Designing a minibinder against a bacterial antibiotic biosynthesis monooxygenase

The target is an antibiotic biosynthesis monooxygenase from bacteria, possibly a single domain of the full protein. Its binding site runs from a helical surface of mixed charged and nonpolar residues, through a proline-rich loop, to a positively charged stretch of strand.

Target sequence: MTVLVTAEVQGQTRQGYEGMFSALSDGLKQAPGFVLHTAHPIEGGWRIIEVWQSKAEADQFFAKQVAPHLPPGIHPKRSIQELHSLLRS

The starting minibinder, 92 residues long: NKKVNKKKTIKDIKKRKKARQERIKKVKKILADDEDAKNFLYLVADGIYDYLIKVVLTDKELTEESAKAKIKHAEEVIQWTIEDALEEKANQ

Here is the predicted structure of the unmutated complex.
């Protein structure tokens, strides 16, 4: 089931996000089940919003590729919602 | 700036992995019917310790101090992951 993954990353900076994005983007584009990645600043940090074809595929990428490389003191607060519909261009 | 003792450091990482896996077994009892949460905890714990061993074996610039910092950080990530799973269960 397609899912929306929302992560709020308190303490993350623009430079910190851009460093993570640069390091992860190639692996993300090739990851099984990946659909899209967006991000924007929020008060005190950053919000990431992704779409994945399944929760399991999103969790596997996070656990294997994201979690080991998180900067010290950075704890993304993730939530996952099933998506009823997805329409792309 | 001391060069890391690779054998001693890897032995310490493996001991910490075993201890953390035993803690995760106890948390799994609380999460009994949530297979996604259980699988996620194992993926994070297993992946982080294997990553640390890879870093110790391959990072030619690694010092004793930076190795200790990476181990501490990795265990913080695992702890946060456990706390998030417990919070999600409590909110069900």

The binder meets the site with its second and third helices. All structures and outcomes here are computed predictions, and none comes from an experiment. Each trial makes a replacement in the binder and is compared with the incumbent, the best design so far.

Problem 1. Binder Glu87, on helix 3, forms a salt bridge with target Lys77. What does Glu87→Leu do?

Solution. It is predicted to be harmful, so Glu87 stays. The variant cannot be placed reliably on the target, which leaves its contacts unknown. Losing the negative charge opposite the lysine is a plausible cause.

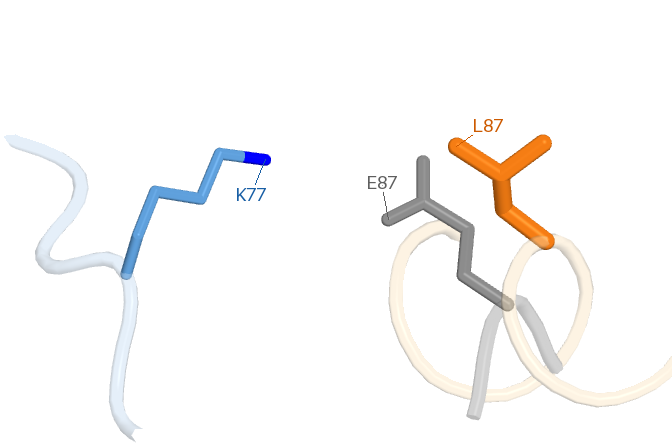
Glu87→Leu beside target Lys77, with the old side chain gray, the new one orange and the target's residues blue. Dashes in these pictures mark polar contacts in a single prediction; the description keeps to bonds found in a majority of the models.

Problem 2. Binder Tyr42, on helix 2, has no consistent contact with the target. How does Tyr42→Asp fare?

Solution. The replacement is predicted to be very helpful and enters the incumbent. Asp42 makes no lasting contact either, and binder Asp36 loses its packing and salt bridge with target Lys55. The contacts do not explain the gain, which may involve the binder's fold or overall charge.

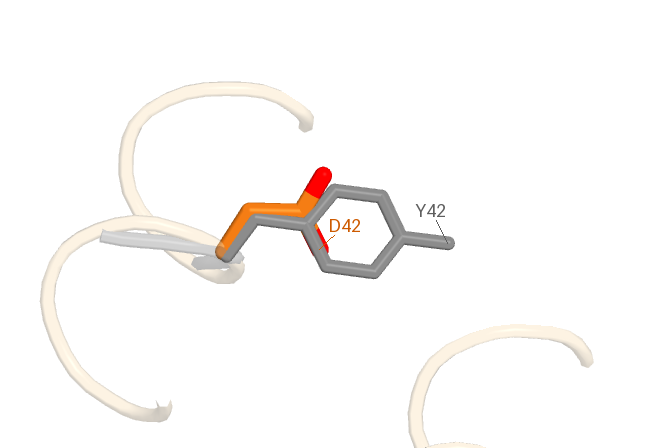
Tyr42→Asp, with no target residue near enough to draw.

Problem 3. Binder Leu43, on helix 2, grazes target Gln60, Ala63 and Lys64. What follows from Leu43→Arg?

Solution. The predicted effect is harmful, and leucine is kept. Arginine only brushes target Ala56, Gln60 and Ala63, while binder Asp36 regains its salt bridge with target Lys55. A long charged side chain may be a burden where it finds no partner.

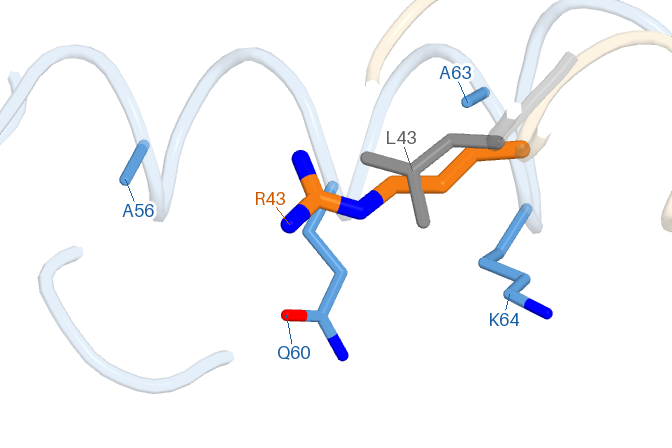
Leu43→Arg with target Ala56, Gln60, Ala63 and Lys64.

Problem 4. Binder Trp80, on helix 3, lies against Gly73, Ile74 and His75 in the target's loop. What happens with Trp80→Gln?

Solution. This is predicted to be very harmful and is dropped. Glutamine rests only against target His75. Binder Asp84 loses its hydrogen bond to that histidine, although binder Val77 gains contact with target Leu70. The broad tryptophan ring probably covers the loop in a way a slim polar chain cannot.

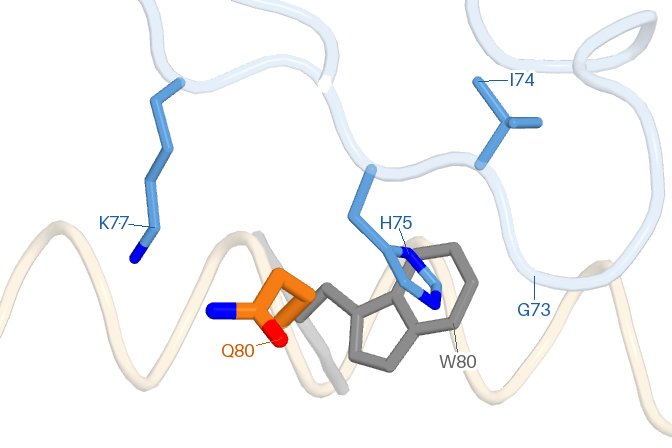
Trp80→Gln with target Gly73, Ile74, His75 and Lys77.

Problem 5. Binder Phe40, on helix 2, sits against Asp59 and Phe62 on the target's helical surface. How does Phe40→His compare?

Solution. Histidine is predicted to be very harmful, so Phe40 remains. The new ring merely skims target Asp59, Phe62, Ala63 and Arg78. Being smaller and more polar, it likely fails to reproduce the close fit of the phenyl ring.

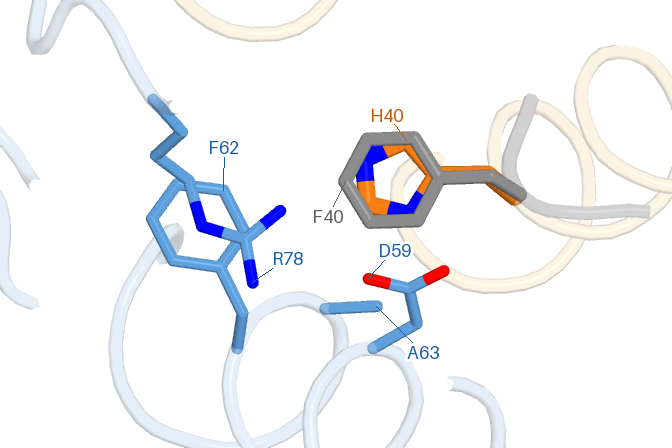
Phe40→His with target Asp59, Phe62, Ala63 and Arg78.

Problem 6. With binder Phe40 still against target Asp59 and Phe62, what does Phe40→Lys bring?

Solution. The change is predicted to be very harmful and is set aside. Lysine contacts target Asp59, but gives up target Phe62 and puts a positive charge near target Lys55. Binder Asp36 pairs with that lysine while nearing the like-charged target Asp59, which binder Leu43 now leans on. Lost aromatic packing and charge repulsion may both contribute.

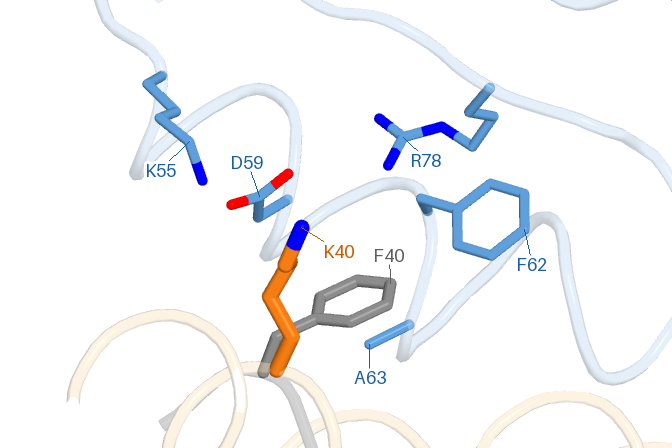
Phe40→Lys with target Lys55, Asp59, Phe62, Ala63 and Arg78.

Problem 7. Binder Leu43 lightly touches target Gln60, Ala63 and Lys64. What is the effect of Leu43→Glu?

Solution. It is predicted to be harmful, and the incumbent stands. Glutamate makes only glancing contact with target Asp59, Gln60 and Ala63. Since both charges fare worse than leucine, this edge of the interface seems to prefer an uncharged residue.

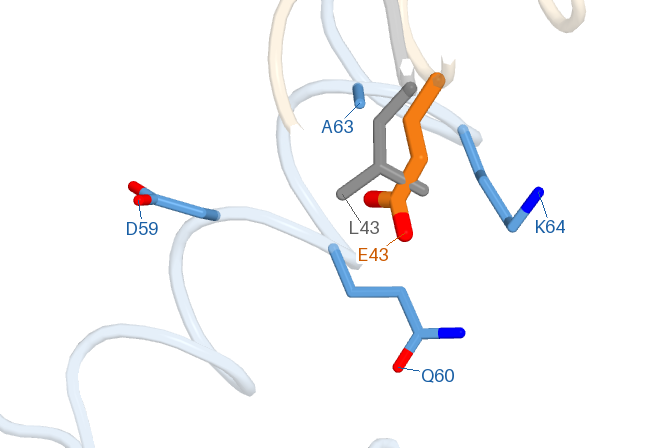
Leu43→Glu with target Asp59, Gln60, Ala63 and Lys64.

Problem 8. Binder Trp80 covers target Gly73, Ile74 and His75. How does Trp80→Tyr turn out?

Solution. Tyrosine is predicted to be harmful, though less so than glutamine, and is not kept. It holds on to target His75 but loses the packing against Gly73 and Ile74. A single aromatic ring appears to replace only part of what tryptophan supplies.

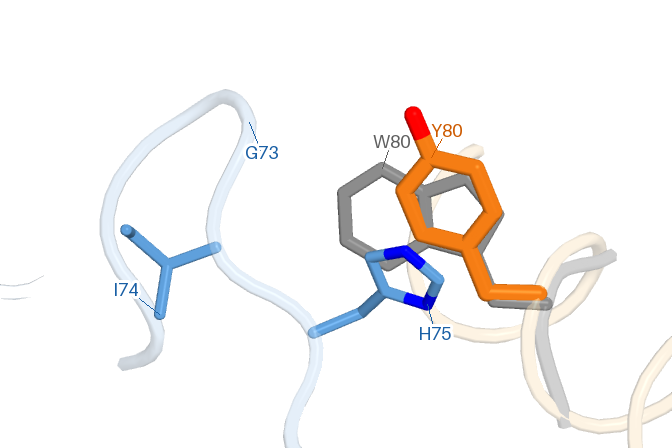
Trp80→Tyr with target Gly73, Ile74 and His75.

Problem 9. Binder Asp84, on helix 3, has a hydrogen bond to target His75 and a salt bridge with target Lys77. What comes of Asp84→Val?

Solution. The predicted result is very harmful, so Asp84 stays. No trustworthy arrangement of the complex emerges from which to read contacts. Valine's side chain can make neither polar interaction and is a modest helix former, and either fact could matter.

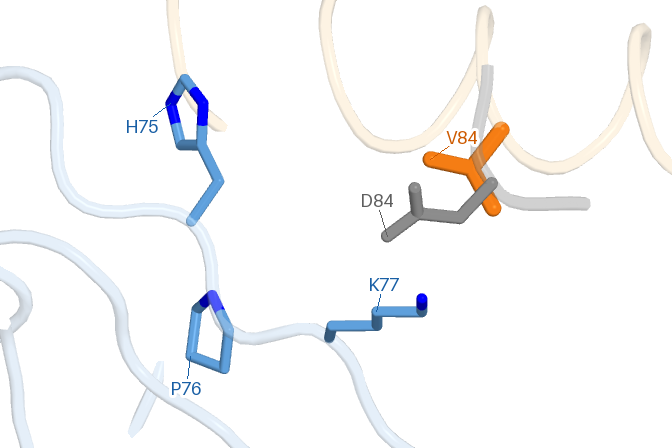
Asp84→Val with target His75, Pro76 and Lys77.

Problem 10. Binder Ile48, on helix 2, rests on target Pro68. What does Ile48→Tyr do?

Solution. It is predicted to be very harmful and is discarded. Tyrosine still meets the proline, but binder Tyr51 loses contact with target His69. The larger ring may disturb the fit nearby, though this small change in contacts hardly explains so large an effect.

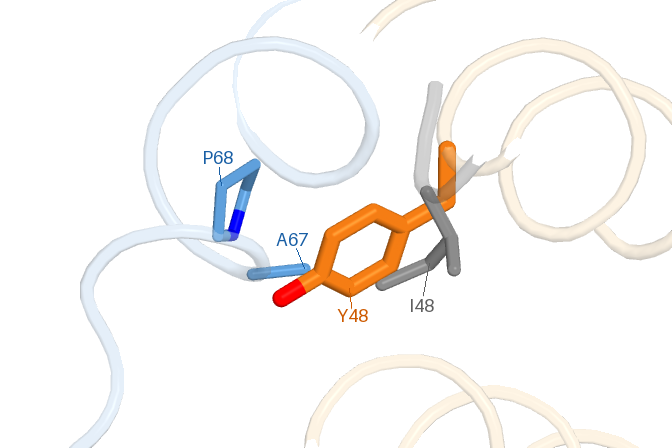
Ile48→Tyr with target Ala67 and Pro68.

Problem 11. Binder Phe40 presses against target Asp59 and Phe62. How does Phe40→Ile fare?

Solution. Isoleucine is predicted to be very harmful, and Phe40 is retained. The new residue packs only against target Asp59. Binder Ile48 parts from target Pro68 and binder Tyr51 from target His69, while binder Val77 meets target Leu70. Hydrophobicity alone seems insufficient, and the phenyl ring's shape may help seat the whole helix.

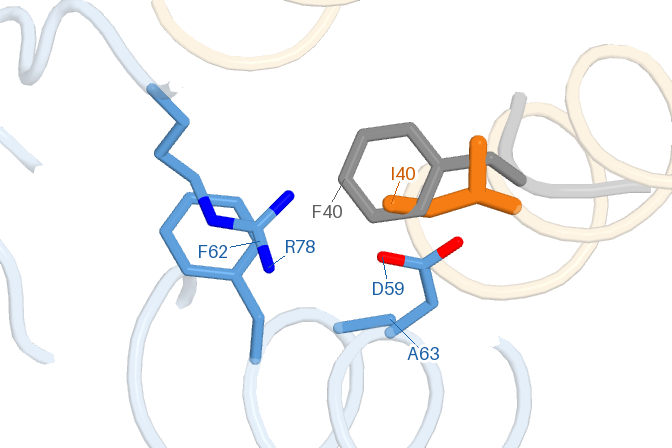
Phe40→Ile with target Asp59, Phe62, Ala63 and Arg78.

Problem 12. Binder Ala74, on helix 3, makes no persistent contact with the target. What happens with Ala74→Leu?

Solution. This replacement is predicted to be helpful and joins Asp42 in the incumbent. Leucine reaches target Pro68, and binder Asp36 again packs against target Lys55. The longer nonpolar side chain probably fills space beside the proline ring that alanine leaves open.

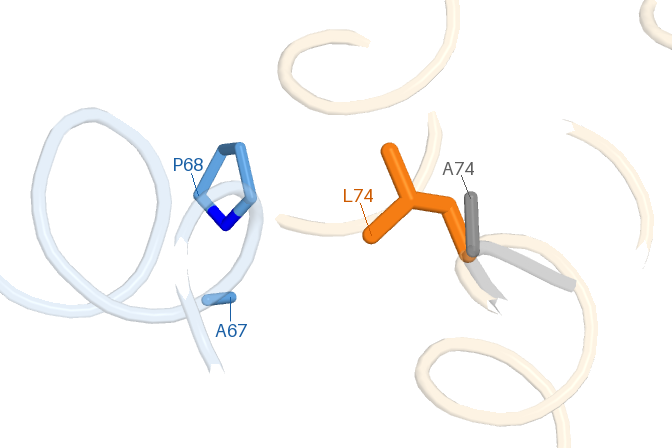
Ala74→Leu with target Ala67 and Pro68.

Problem 13. In the incumbent carrying Leu74, binder Phe40 still contacts target Asp59 and Phe62. What does Phe40→His do in this setting?

Solution. Again it is predicted to be very harmful and is rejected. Histidine just grazes target Asp59, Phe62 and Ala63. Binder His73 gains contact with target Pro71, but binder Asp36 and Tyr51 lose target Lys55 and His69, respectively. Added packing elsewhere apparently cannot make up for the phenylalanine.

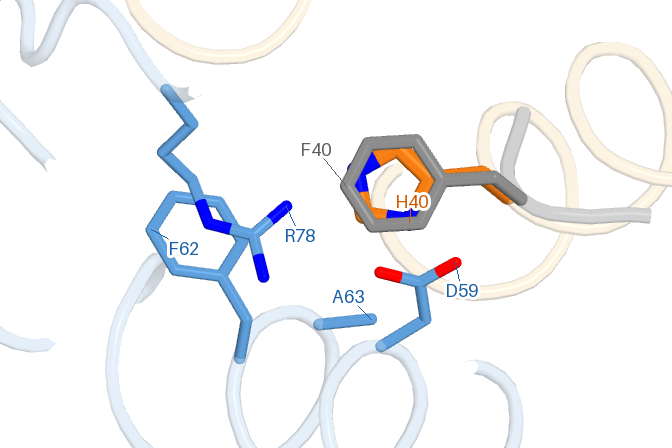
Phe40→His with target Asp59, Phe62, Ala63 and Arg78.

Problem 14. In the same incumbent, binder Trp80 spans target Gly73, Ile74 and His75. How does Trp80→Gln compare now?

Solution. It is still predicted to be very harmful, so tryptophan stays. Glutamine keeps only target His75. This time binder Asp84 retains its hydrogen bond, which points to lost coverage of the loop as the likelier cause in both trials.

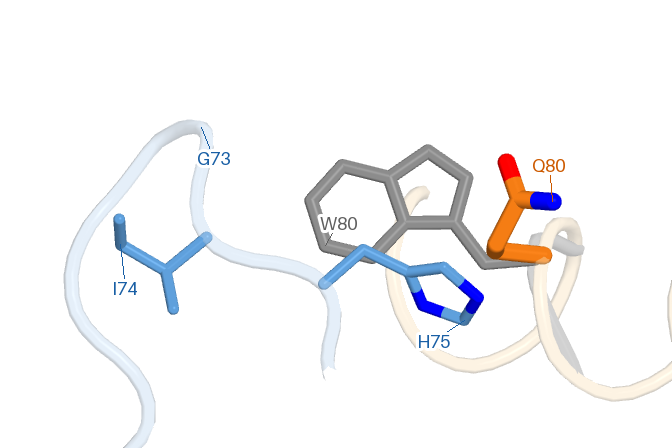
Trp80→Gln with target Gly73, Ile74 and His75.

Problem 15. Binder Leu43 now brushes target Gln60 and Ala63. What follows from Leu43→Ala?

Solution. The change is predicted to be harmless but offers no gain, so Leu43 remains. Alanine lightly touches target Gln60, Ala63 and Lys64. Binder Asp36 loses its packing with target Lys55, as does binder Tyr51 with target His69. Those contacts and leucine's bulk all seem dispensable here.

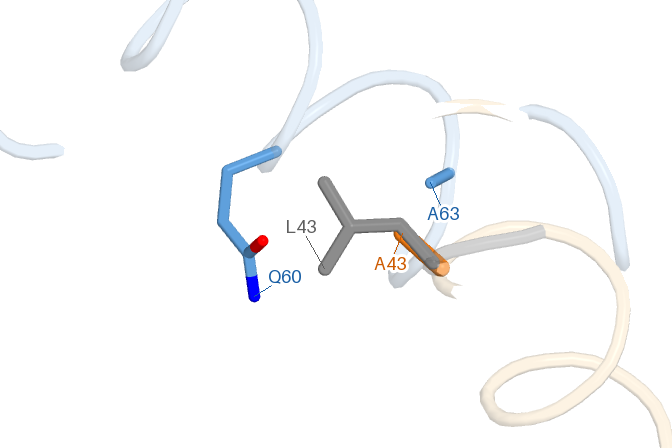
Leu43→Ala with target Gln60 and Ala63.

Problem 16. Binder Gly47, on helix 2, is in faint contact with target Pro68. What is the effect of Gly47→Ser?

Solution. Serine is predicted to be helpful and is carried forward with Asp42 and Leu74. It forms a hydrogen bond to the backbone of target Ala63. Its small hydroxyl group likely suits the close spacing, and replacing a flexible glycine may also steady the helix.

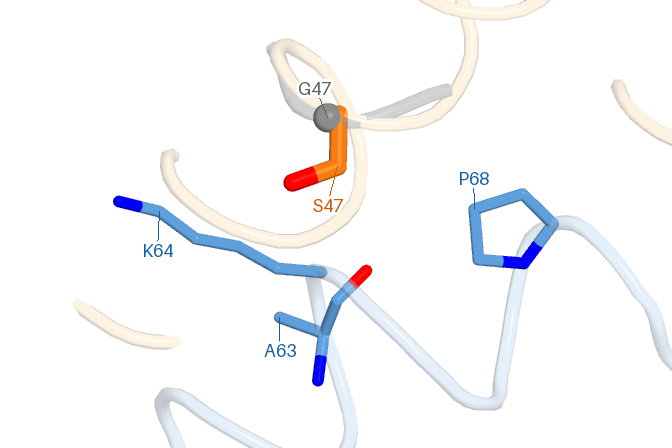
Gly47→Ser with target Ala63, Lys64 and Pro68.

Problem 17. Binder Ile48 lies against target Pro68. How does Ile48→Val turn out?

Solution. The predicted effect is harmless, about level with the incumbent, which keeps Ile48. Valine has no consistent target contact. With binder Tyr51 and Leu74 also against the proline, this position may tolerate trimming better than the added bulk of tyrosine.

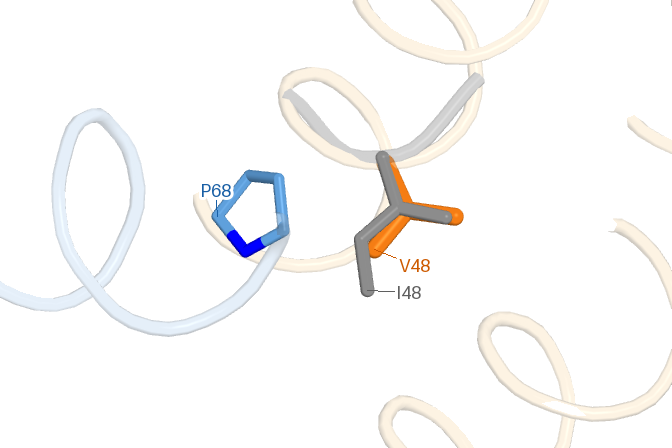
Ile48→Val with target Pro68.

Problem 18. Binder Tyr51, on helix 2, contacts target Pro68 and His69. What does Tyr51→His do?

Solution. It is predicted to be harmless, without advantage, and Tyr51 is kept. Histidine meets the same target residues, although binder Ile48 slips away from the proline. A smaller flat ring appears to be enough here.

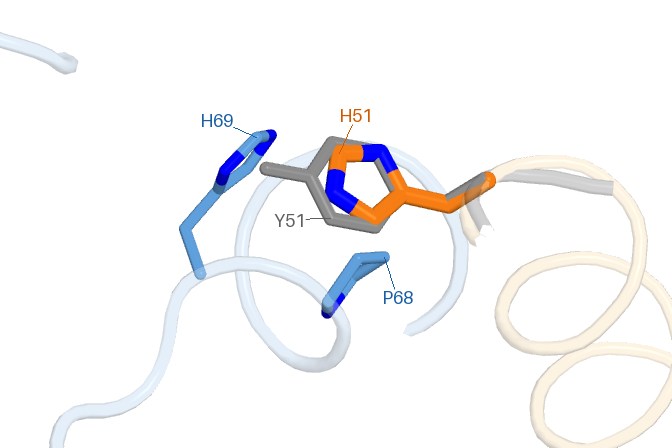
Tyr51→His with target Pro68 and His69.

The best design overall carries Tyr42→Asp/Gly47→Ser/Ala74→Leu. It is predicted to be far better than the start, and its interface is modelled with confidence.

Final sequence: NKKVNKKKTIKDIKKRKKARQERIKKVKKILADDEDAKNFLDLVADSIYDYLIKVVLTDKELTEESAKAKIKHLEEVIQWTIEDALEEKANQ

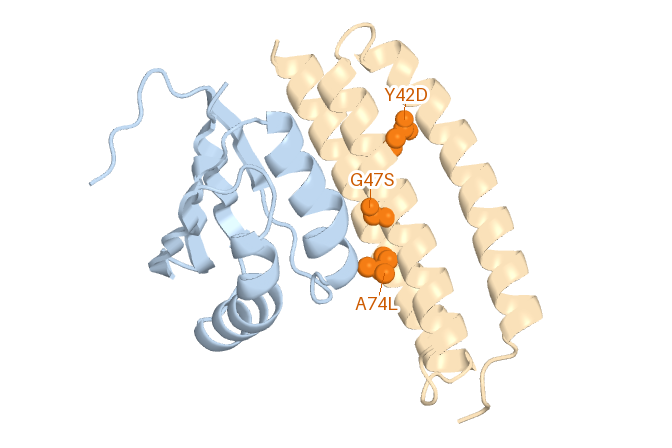
The final complex, with the target pale blue, the binder pale orange and the side chains that differ from the start as orange spheres.

Against this target, the predictions favor a binder anchored by large aromatic residues, with Phe40 against target Asp59 and Phe62, and Trp80 across the target's loop at Ile74 and His75. They also favor acidic side chains at binder positions 84 and 87, facing target Lys77, with Asp84 hydrogen bonding to target His75 as well.

Around target Pro68, the favored binder residues are a nonpolar leucine at 74, isoleucine or valine at 48, and tyrosine or histidine at 51. Nearby, the binder's small Ser47 bonds to the backbone of target Ala63. Binder Asp42 is strongly favored over tyrosine, for reasons the contacts do not reveal. Binder Val44, against target Ala63, and binder His73, against target Leu70 and Pro72, also belong to the interface but are untested.

The predictions weigh against smaller or more polar substitutes for the binder's aromatic anchors, nonpolar residues at 84 or 87, a charge of either sign at 43, and a bulky ring at 48.